A sheet of β-strands with exposed aromatic side chains poses a particular problem for a helical binder, which must cover the greasy rings while satisfying the polar groups between them. The target here, a bacterial DUF5666 domain-containing protein, presented such a surface to an 87-residue minibinder. All structures and binding effects were predicted by computation, and none was measured.

Target sequence: MHCRSLQFVCFVVFSLLTSMAQESKAPAVLQPGAEYSGMYNFLRDGEFVQVTVEDHGNVTGFISRFGDSESDRGAFLDHFFKQGKLDGNKLSFTTQVVHGVSFEFRGTVDRGDGKKTGDEAYYVLKGTLTETATDEAKKTSSRTREVALKSFPQDMSPPRP

Starting binder: DEEEREILLFLISKLRALLYLIRKFGDKEEVREIVEELEGAEDIEELKEVLEKIREYAKKSKMTPNRRESFERFLNYMEFLMERYQQ

Co-folded model of the target and the binder:
Amino acid sequence: MHCRSLQFVCFVVFSLLTSMAQESKAPAVLQPGAEYSGMYNFLRDGEFVQVTVEDHGNVTGFISRFGDSESDRGAFLDHFFKQGKLDGNKLSFTTQVVHGVSFEFRGTVDRGDGKKTGDEAYYVLKGTLTETATDEAKKTSSRTREVALKSFPQDMSPPRP
Amino acid sequence: DEEEREILLFLISKLRALLYLIRKFGDKEEVREIVEELEGAEDIEELKEVLEKIREYAKKSKMTPNRRESFERFLNYMEFLMERYQQ
């Protein structure tokens, strides 16, 4: 009879501690570099890069561009990231091959001309962008250019009167 | 007209890309149904209905906070474009 009372008290105390832990809501913790996540302009008007900073410095996303060959005219091409990494403000990513083309970015996420967090160009992806094209004969060519890809504004709502 | 058609096709393409990125975080059949509606949308008003289904899918999905916030910003931008070109 006395053993049952002791086990009952321990079980009740454990349940109360579990309930108190569930009632205490921890604040949401964003991963380092989460503020860099978002949309950035790409090379031409209407093109963009979607960037998502994940756990452990992994970066996912894609490049949205327009086709520029005769067979790709009018096409909207999405180059999903094959690999992406963020270390501090150092960003790099590579894309899958789409219609024989892939991209590699190496650079940093810098502050830009935007005045407030959420303004256009508050962040800028500054670095080198390498475009690699592979034809049907398995010949590759590459072109590297320096880029400064400006972030989209965070608040897209129309101004209130 | 031709500009409105191009904008529609652009928006469909981008929402499809988003669904590709988030497809594994929730119900597969729901994604398939949303993709079918997306591919069948004939105007921006229909796309707005699909966008709201994507928001509900994302809310129910198992995503990290960073992923969820990034995709919500993307969806907000798509909605902004829809509003701009509908008027």

Binder helix 1 lay across target Phe48, Phe62, Phe66, Phe76 and Phe80, while helix 4 ran from target Thr52 and Glu54 past Met39 to Met156. Each candidate was a mutant of the reference, the best binder so far, and was compared with it.

## Candidate 1: Phe71Leu

Phe71Leu lowered computed binding. The phenylalanine, on helix 4, had only grazed target Thr52, yet with leucine the binder could not be placed reliably. So small a contact did not explain the loss.

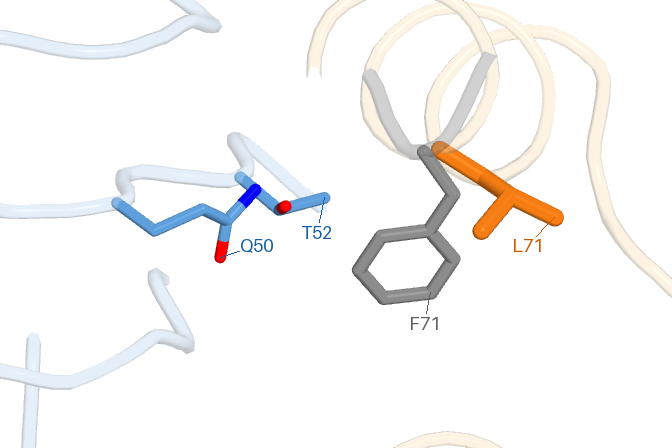
Phe71Leu is overlaid on the reference pose, with the old side chain gray, the new one orange, and target Gln50 and Thr52 blue. Each close-up shows one of several predicted models, with close polar atoms joined by dashes; a bond that most other predictions lack is treated as absent in the text.

## Candidate 2: Ala17Ile

Computed binding went down with Ala17Ile. The alanine methyl on helix 1 had rested against target Phe62 and Phe80, and the mutant gave no dependable complex. A larger, branched side chain probably did not fit so close to the sheet.

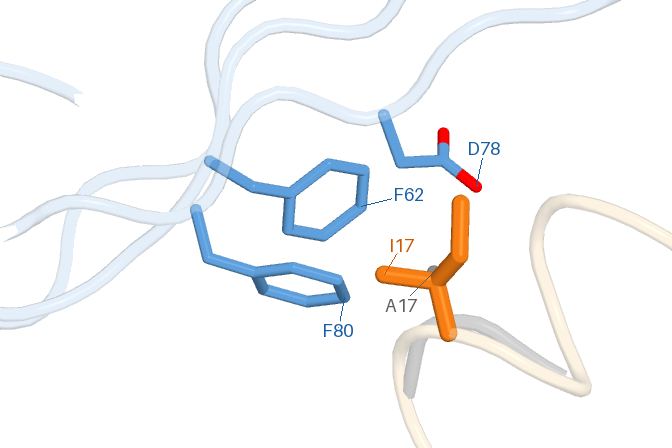
Ala17Ile is overlaid on the reference pose beside target Phe62, Asp78 and Phe80.

## Candidate 3: Phe10Tyr and Arg73Asn

Together, Phe10Tyr and Arg73Asn reduced computed binding. Binder Phe10 had lain against target Phe66 and Phe76, while Arg73 on helix 4 had hydrogen-bonded to target Gln154 and the Ser37 backbone. The mutant's placement was uncertain. Asparagine may have been too short to reach those partners, but this candidate alone could not separate the two mutations.

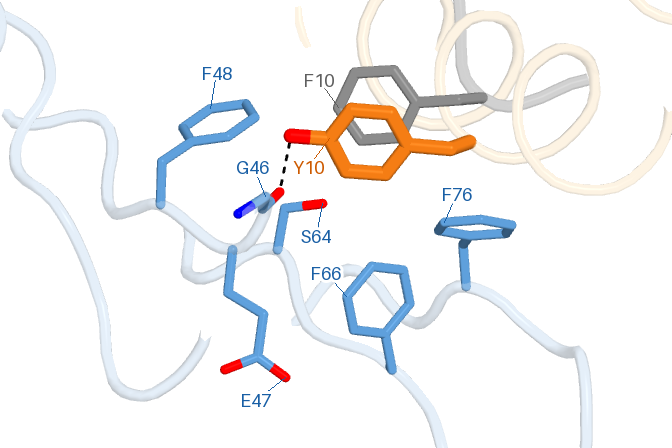
Phe10Tyr is shown with target Gly46, Phe48, Phe66 and Phe76.

## Candidate 4: Lys14Thr

With Lys14Thr, computed binding fell. The helix 1 lysine had touched target Phe48, hydrogen-bonded to Ser64 and formed a salt bridge with Asp78. Threonine lacked both its reach and its charge, which plausibly explained why no convincing complex emerged. The starting design remained the reference.

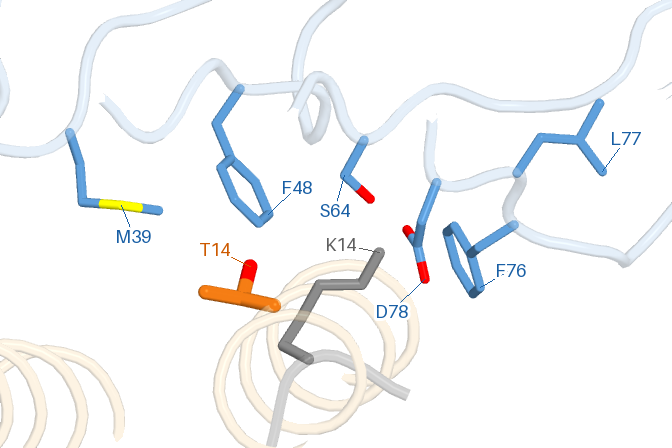
Lys14Thr appears among target Phe48, Ser64 and Asp78.

## Candidate 5: Phe10Tyr

On its own, Phe10Tyr raised computed binding and was carried forward. The ring stayed against target Phe66 and Phe76, and its new hydroxyl hydrogen-bonded to the target Gly46 backbone. That bond probably outweighed the loss of packing between binder Lys14 and target Ser64. The result also implicated Arg73Asn in the decline of candidate 3.

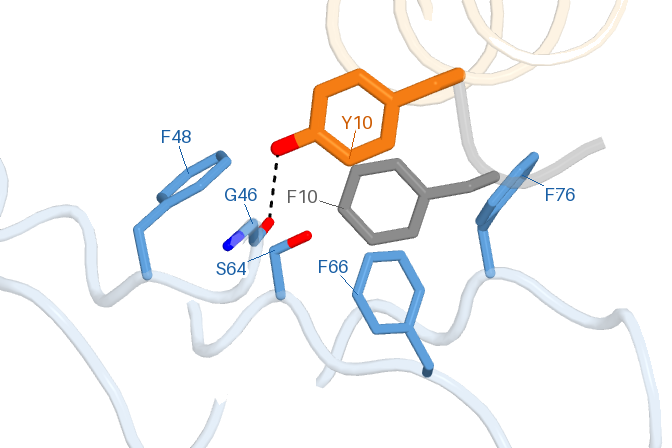
Phe10Tyr is seen beside target Gly46, Ser64, Phe66 and Phe76.

## Candidate 6: Arg67Ala and Phe71His

Arg67Ala with Phe71His sent computed binding sharply up, and both entered the reference. Alanine gave up the arginine's salt bridge to target Glu54, but Lys24 on binder helix 1 took over that partner. Histidine packed against target Thr52 and formed a hydrogen bond with it, which neither phenylalanine nor leucine could offer.

Other contacts rearranged as well. Binder Ser70 left target Thr52 and settled against Ser37, binder Leu21 gained target Gly61, and binder Ala17 lost target Phe80. The polar groups appeared better paired overall, although neither mutation could be credited alone.

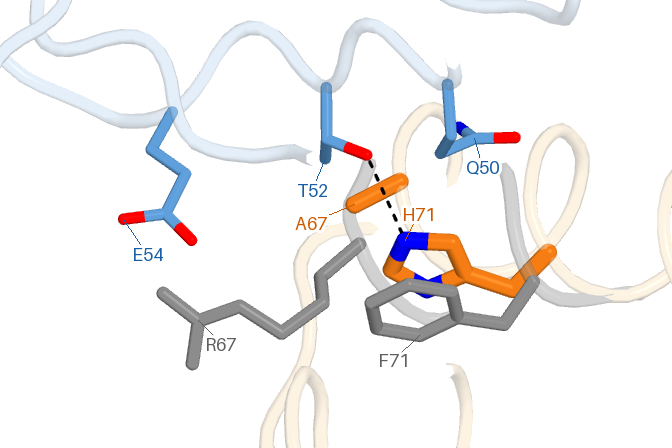
Arg67Ala and Phe71His are shown with target Gln50, Thr52 and Glu54.

## Candidate 7: Ser13Arg

Computed binding dropped steeply with Ser13Arg. The small serine on helix 1 had sat against target Phe76, whereas the arginine variant found no well-defined position on the target. A long, charged side chain may have crowded this close approach.

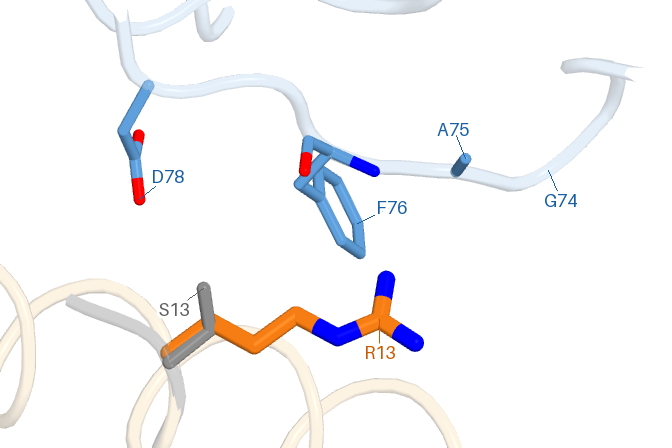
Ser13Arg appears near target Gly74, Phe76 and Asp78.

## Candidate 8: Phe74Ile

Phe74Ile caused a large fall in computed binding. Isoleucine on helix 4 kept the ring's target partners, Met39, Phe48 and Phe62, and added Gln50, but the binder shifted. Despite some new contacts elsewhere, binder Lys24 lost its salt bridge, and binder Ser70 lost target Ser37 and a hydrogen bond to the Gly38 backbone. The flat ring seemed to set how the whole binder sat.

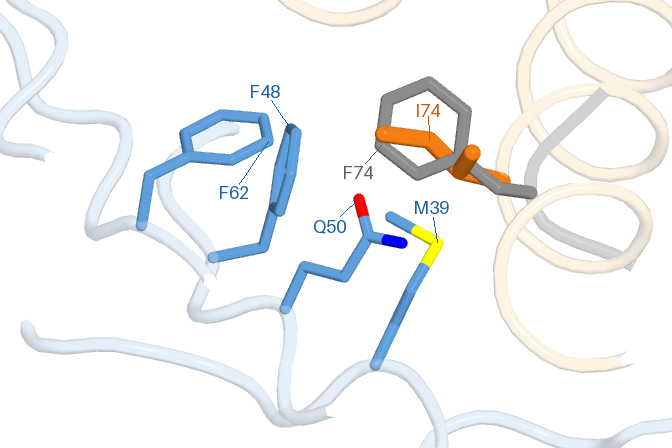
Phe74Ile is shown among target Met39, Phe48, Gln50 and Phe62.

## Candidate 9: Phe74Pro

Phe74Pro also drove computed binding far down. Proline touched target Met39 and Gln50 but reached neither Phe48 nor Phe62. The binder shifted again, and its Ser70 traded the bond to target Gly38 for one to Ser37. Besides removing the aromatic ring, proline may have distorted the helix, since it has no backbone amide hydrogen.

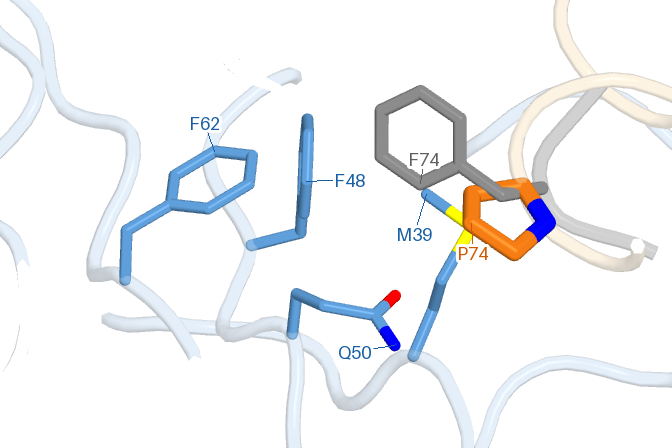
Phe74Pro is drawn with target Met39, Phe48, Gln50 and Phe62.

## Candidate 10: Met78Leu

After Met78Leu, computed binding was much lower. The helix 4 methionine had merely brushed target Met39, and leucine held no consistent contact. Some contacts formed elsewhere, but binder Lys24 lost target Glu54, and binder Ser70 lost target Ser37 and Gly38. The cost was therefore probably indirect, perhaps because the branched side chain changed the seating of the helix.

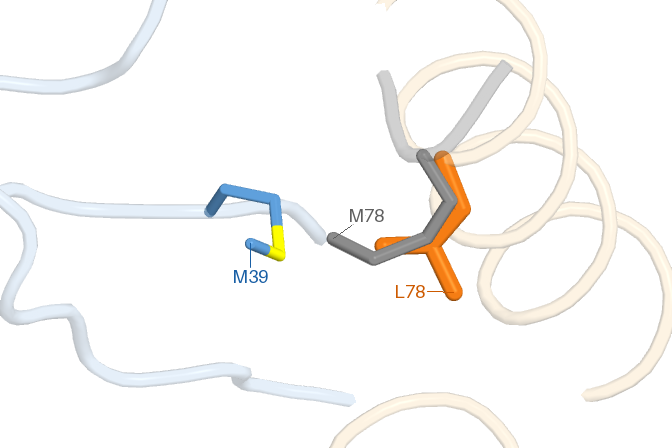
Met78Leu appears beside target Met39.

## Candidate 11: Tyr10Arg and Thr64Tyr

Combining Tyr10Arg with Thr64Tyr cut computed binding severely and left the binding geometry unresolved. Arginine removed the ring that had met target Phe66 and Phe76, along with the hydroxyl bonded to Gly46. Thr64, in a binder loop, had scarcely reached target Asp55. Losing Tyr10 was the likelier cause, but neither mutation was tested alone.

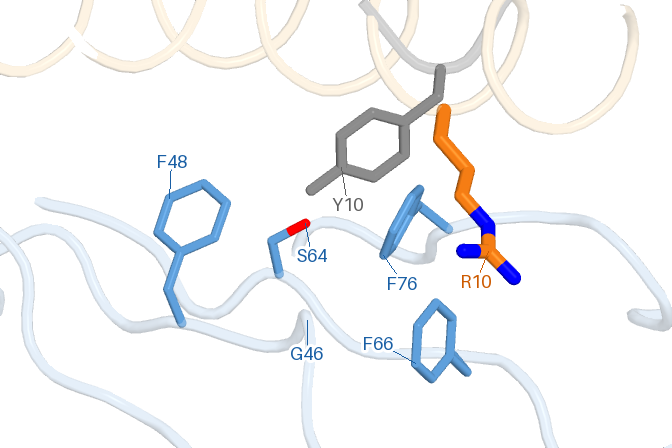
Tyr10Arg is shown with target Gly46, Phe66 and Phe76.

## Candidate 12: Met78Phe

Computed binding went up with Met78Phe, which joined the reference. Where methionine had only skimmed target Met39, phenylalanine packed against both Met39 and Phe48. Set beside the leucine result, this suggested that hydrophobicity was not enough, and that the side chain needed the reach and breadth to meet the sheet.

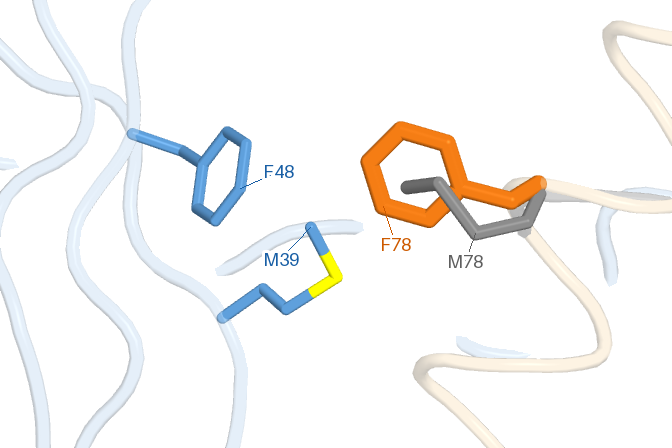
Met78Phe is seen with target Met39 and Phe48.

## Candidate 13: Lys24Glu and Phe80Gly

A steep decline in computed binding followed Lys24Glu and Phe80Gly, and no trustworthy complex was obtained. The first put a negative charge where lysine had paired with target Glu54. The second removed the helix 4 ring that had touched target Met156 and substituted a poor helix former. Either could have been responsible.

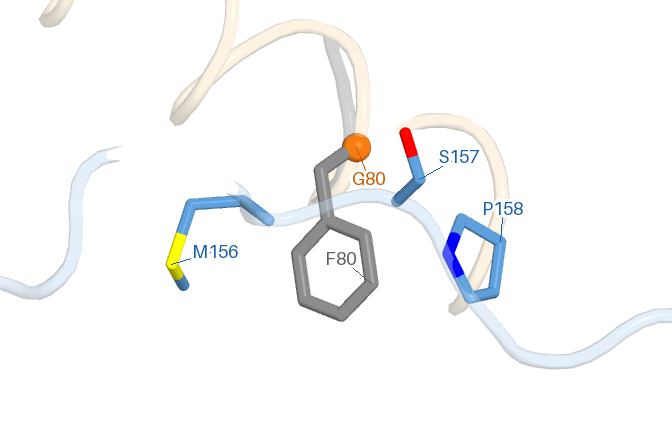
Binder Phe80Gly is overlaid on the reference pose near target Met156, Ser157 and Pro158.

## Candidate 14: Ser70Thr

Ser70Thr greatly reduced computed binding. Threonine still touched target Ser37 but lost the serine's hydrogen bonds to target Gln50 and the Gly38 backbone, and neighboring binder His71 lost its bond to target Thr52. Contacts regained by binder Ala17 and Asn66 did not compensate. The extra methyl group probably forced the hydroxyl out of alignment.

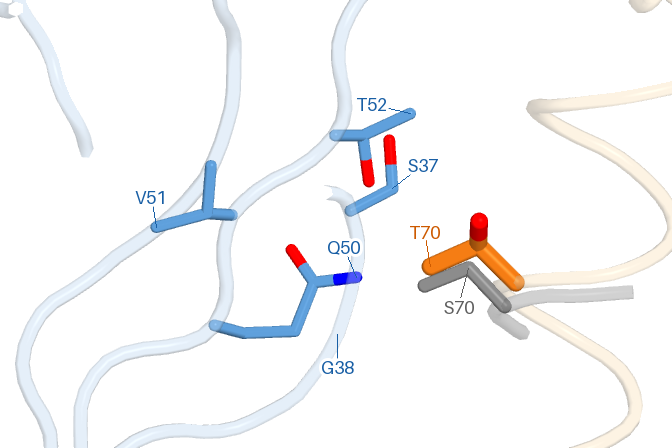
Ser70Thr appears among target Ser37, Gly38, Gln50 and Thr52.

## Candidate 15: Leu9Arg and Glu83Arg

Leu9Arg and Glu83Arg together increased computed binding, and both were kept. On helix 1, leucine had made only glancing contact with target Phe76, whereas arginine lay against that ring and hydrogen-bonded to the target Gly74 backbone. On helix 4, Glu83 had grazed target Pro158, and Arg83 had no lasting target partner. The contacts pointed toward Arg9, although its contribution was not isolated.

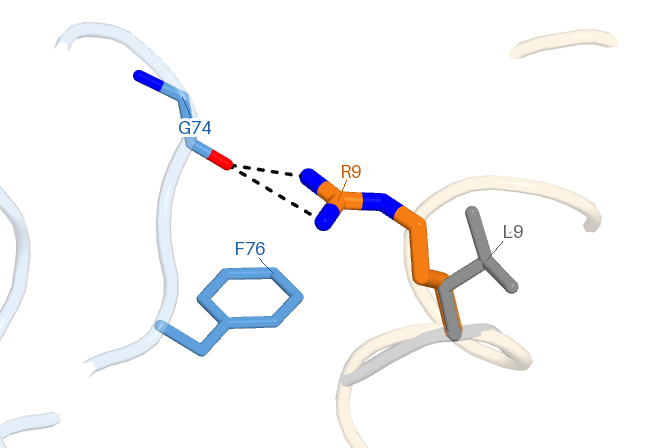
Leu9Arg is shown with target Gly74 and Phe76.

## What the predictions favored

Candidate 15 was the best design overall, with computed binding far above that of the start and a confidently modelled interface. It carried Leu9Arg, Phe10Tyr, Arg67Ala, Phe71His, Met78Phe and Glu83Arg.

Final binder: DEEEREILRYLISKLRALLYLIRKFGDKEEVREIVEELEGAEDIEELKEVLEKIREYAKKSKMTPNARESHERFLNYFEFLMRRYQQ

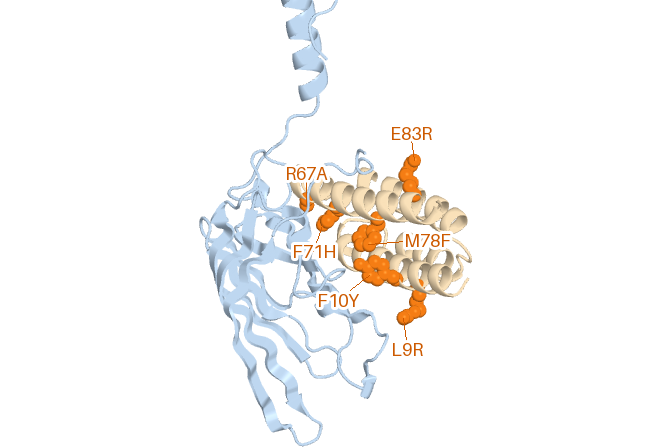
The final complex is shown with the target pale blue, the binder pale orange and the mutated side chains as orange spheres.

The predictions favored aromatic side chains over the target's hydrophobic patches. Binder Phe74 and Phe78 covered target Met39 and Phe48, and binder Tyr10 covered target Phe66 and Phe76 while adding a backbone hydrogen bond. Binder Tyr20 and Leu21 met target Phe80, and binder Tyr77 and Phe80 met target Met156, although none of these was varied alone. Where helix 1 ran close to the target's rings, small residues were preferred at positions 13 and 17.

Polar positions called for matched length and geometry. The favored binder paired its Lys14 and Lys24 with target Asp78 and Glu54, its Ser70 with target Gly38 and Gln50, and its His71, introduced with Ala67, with target Thr52. It also kept Arg73 beside target Gln154 and placed Arg9 near target Gly74. The changes to avoid were added bulk at binder positions 13, 17 and 70, shortening of Lys14 or probably Arg73, and branched aliphatic residues at positions 71, 74 and 78, as well as proline at 74.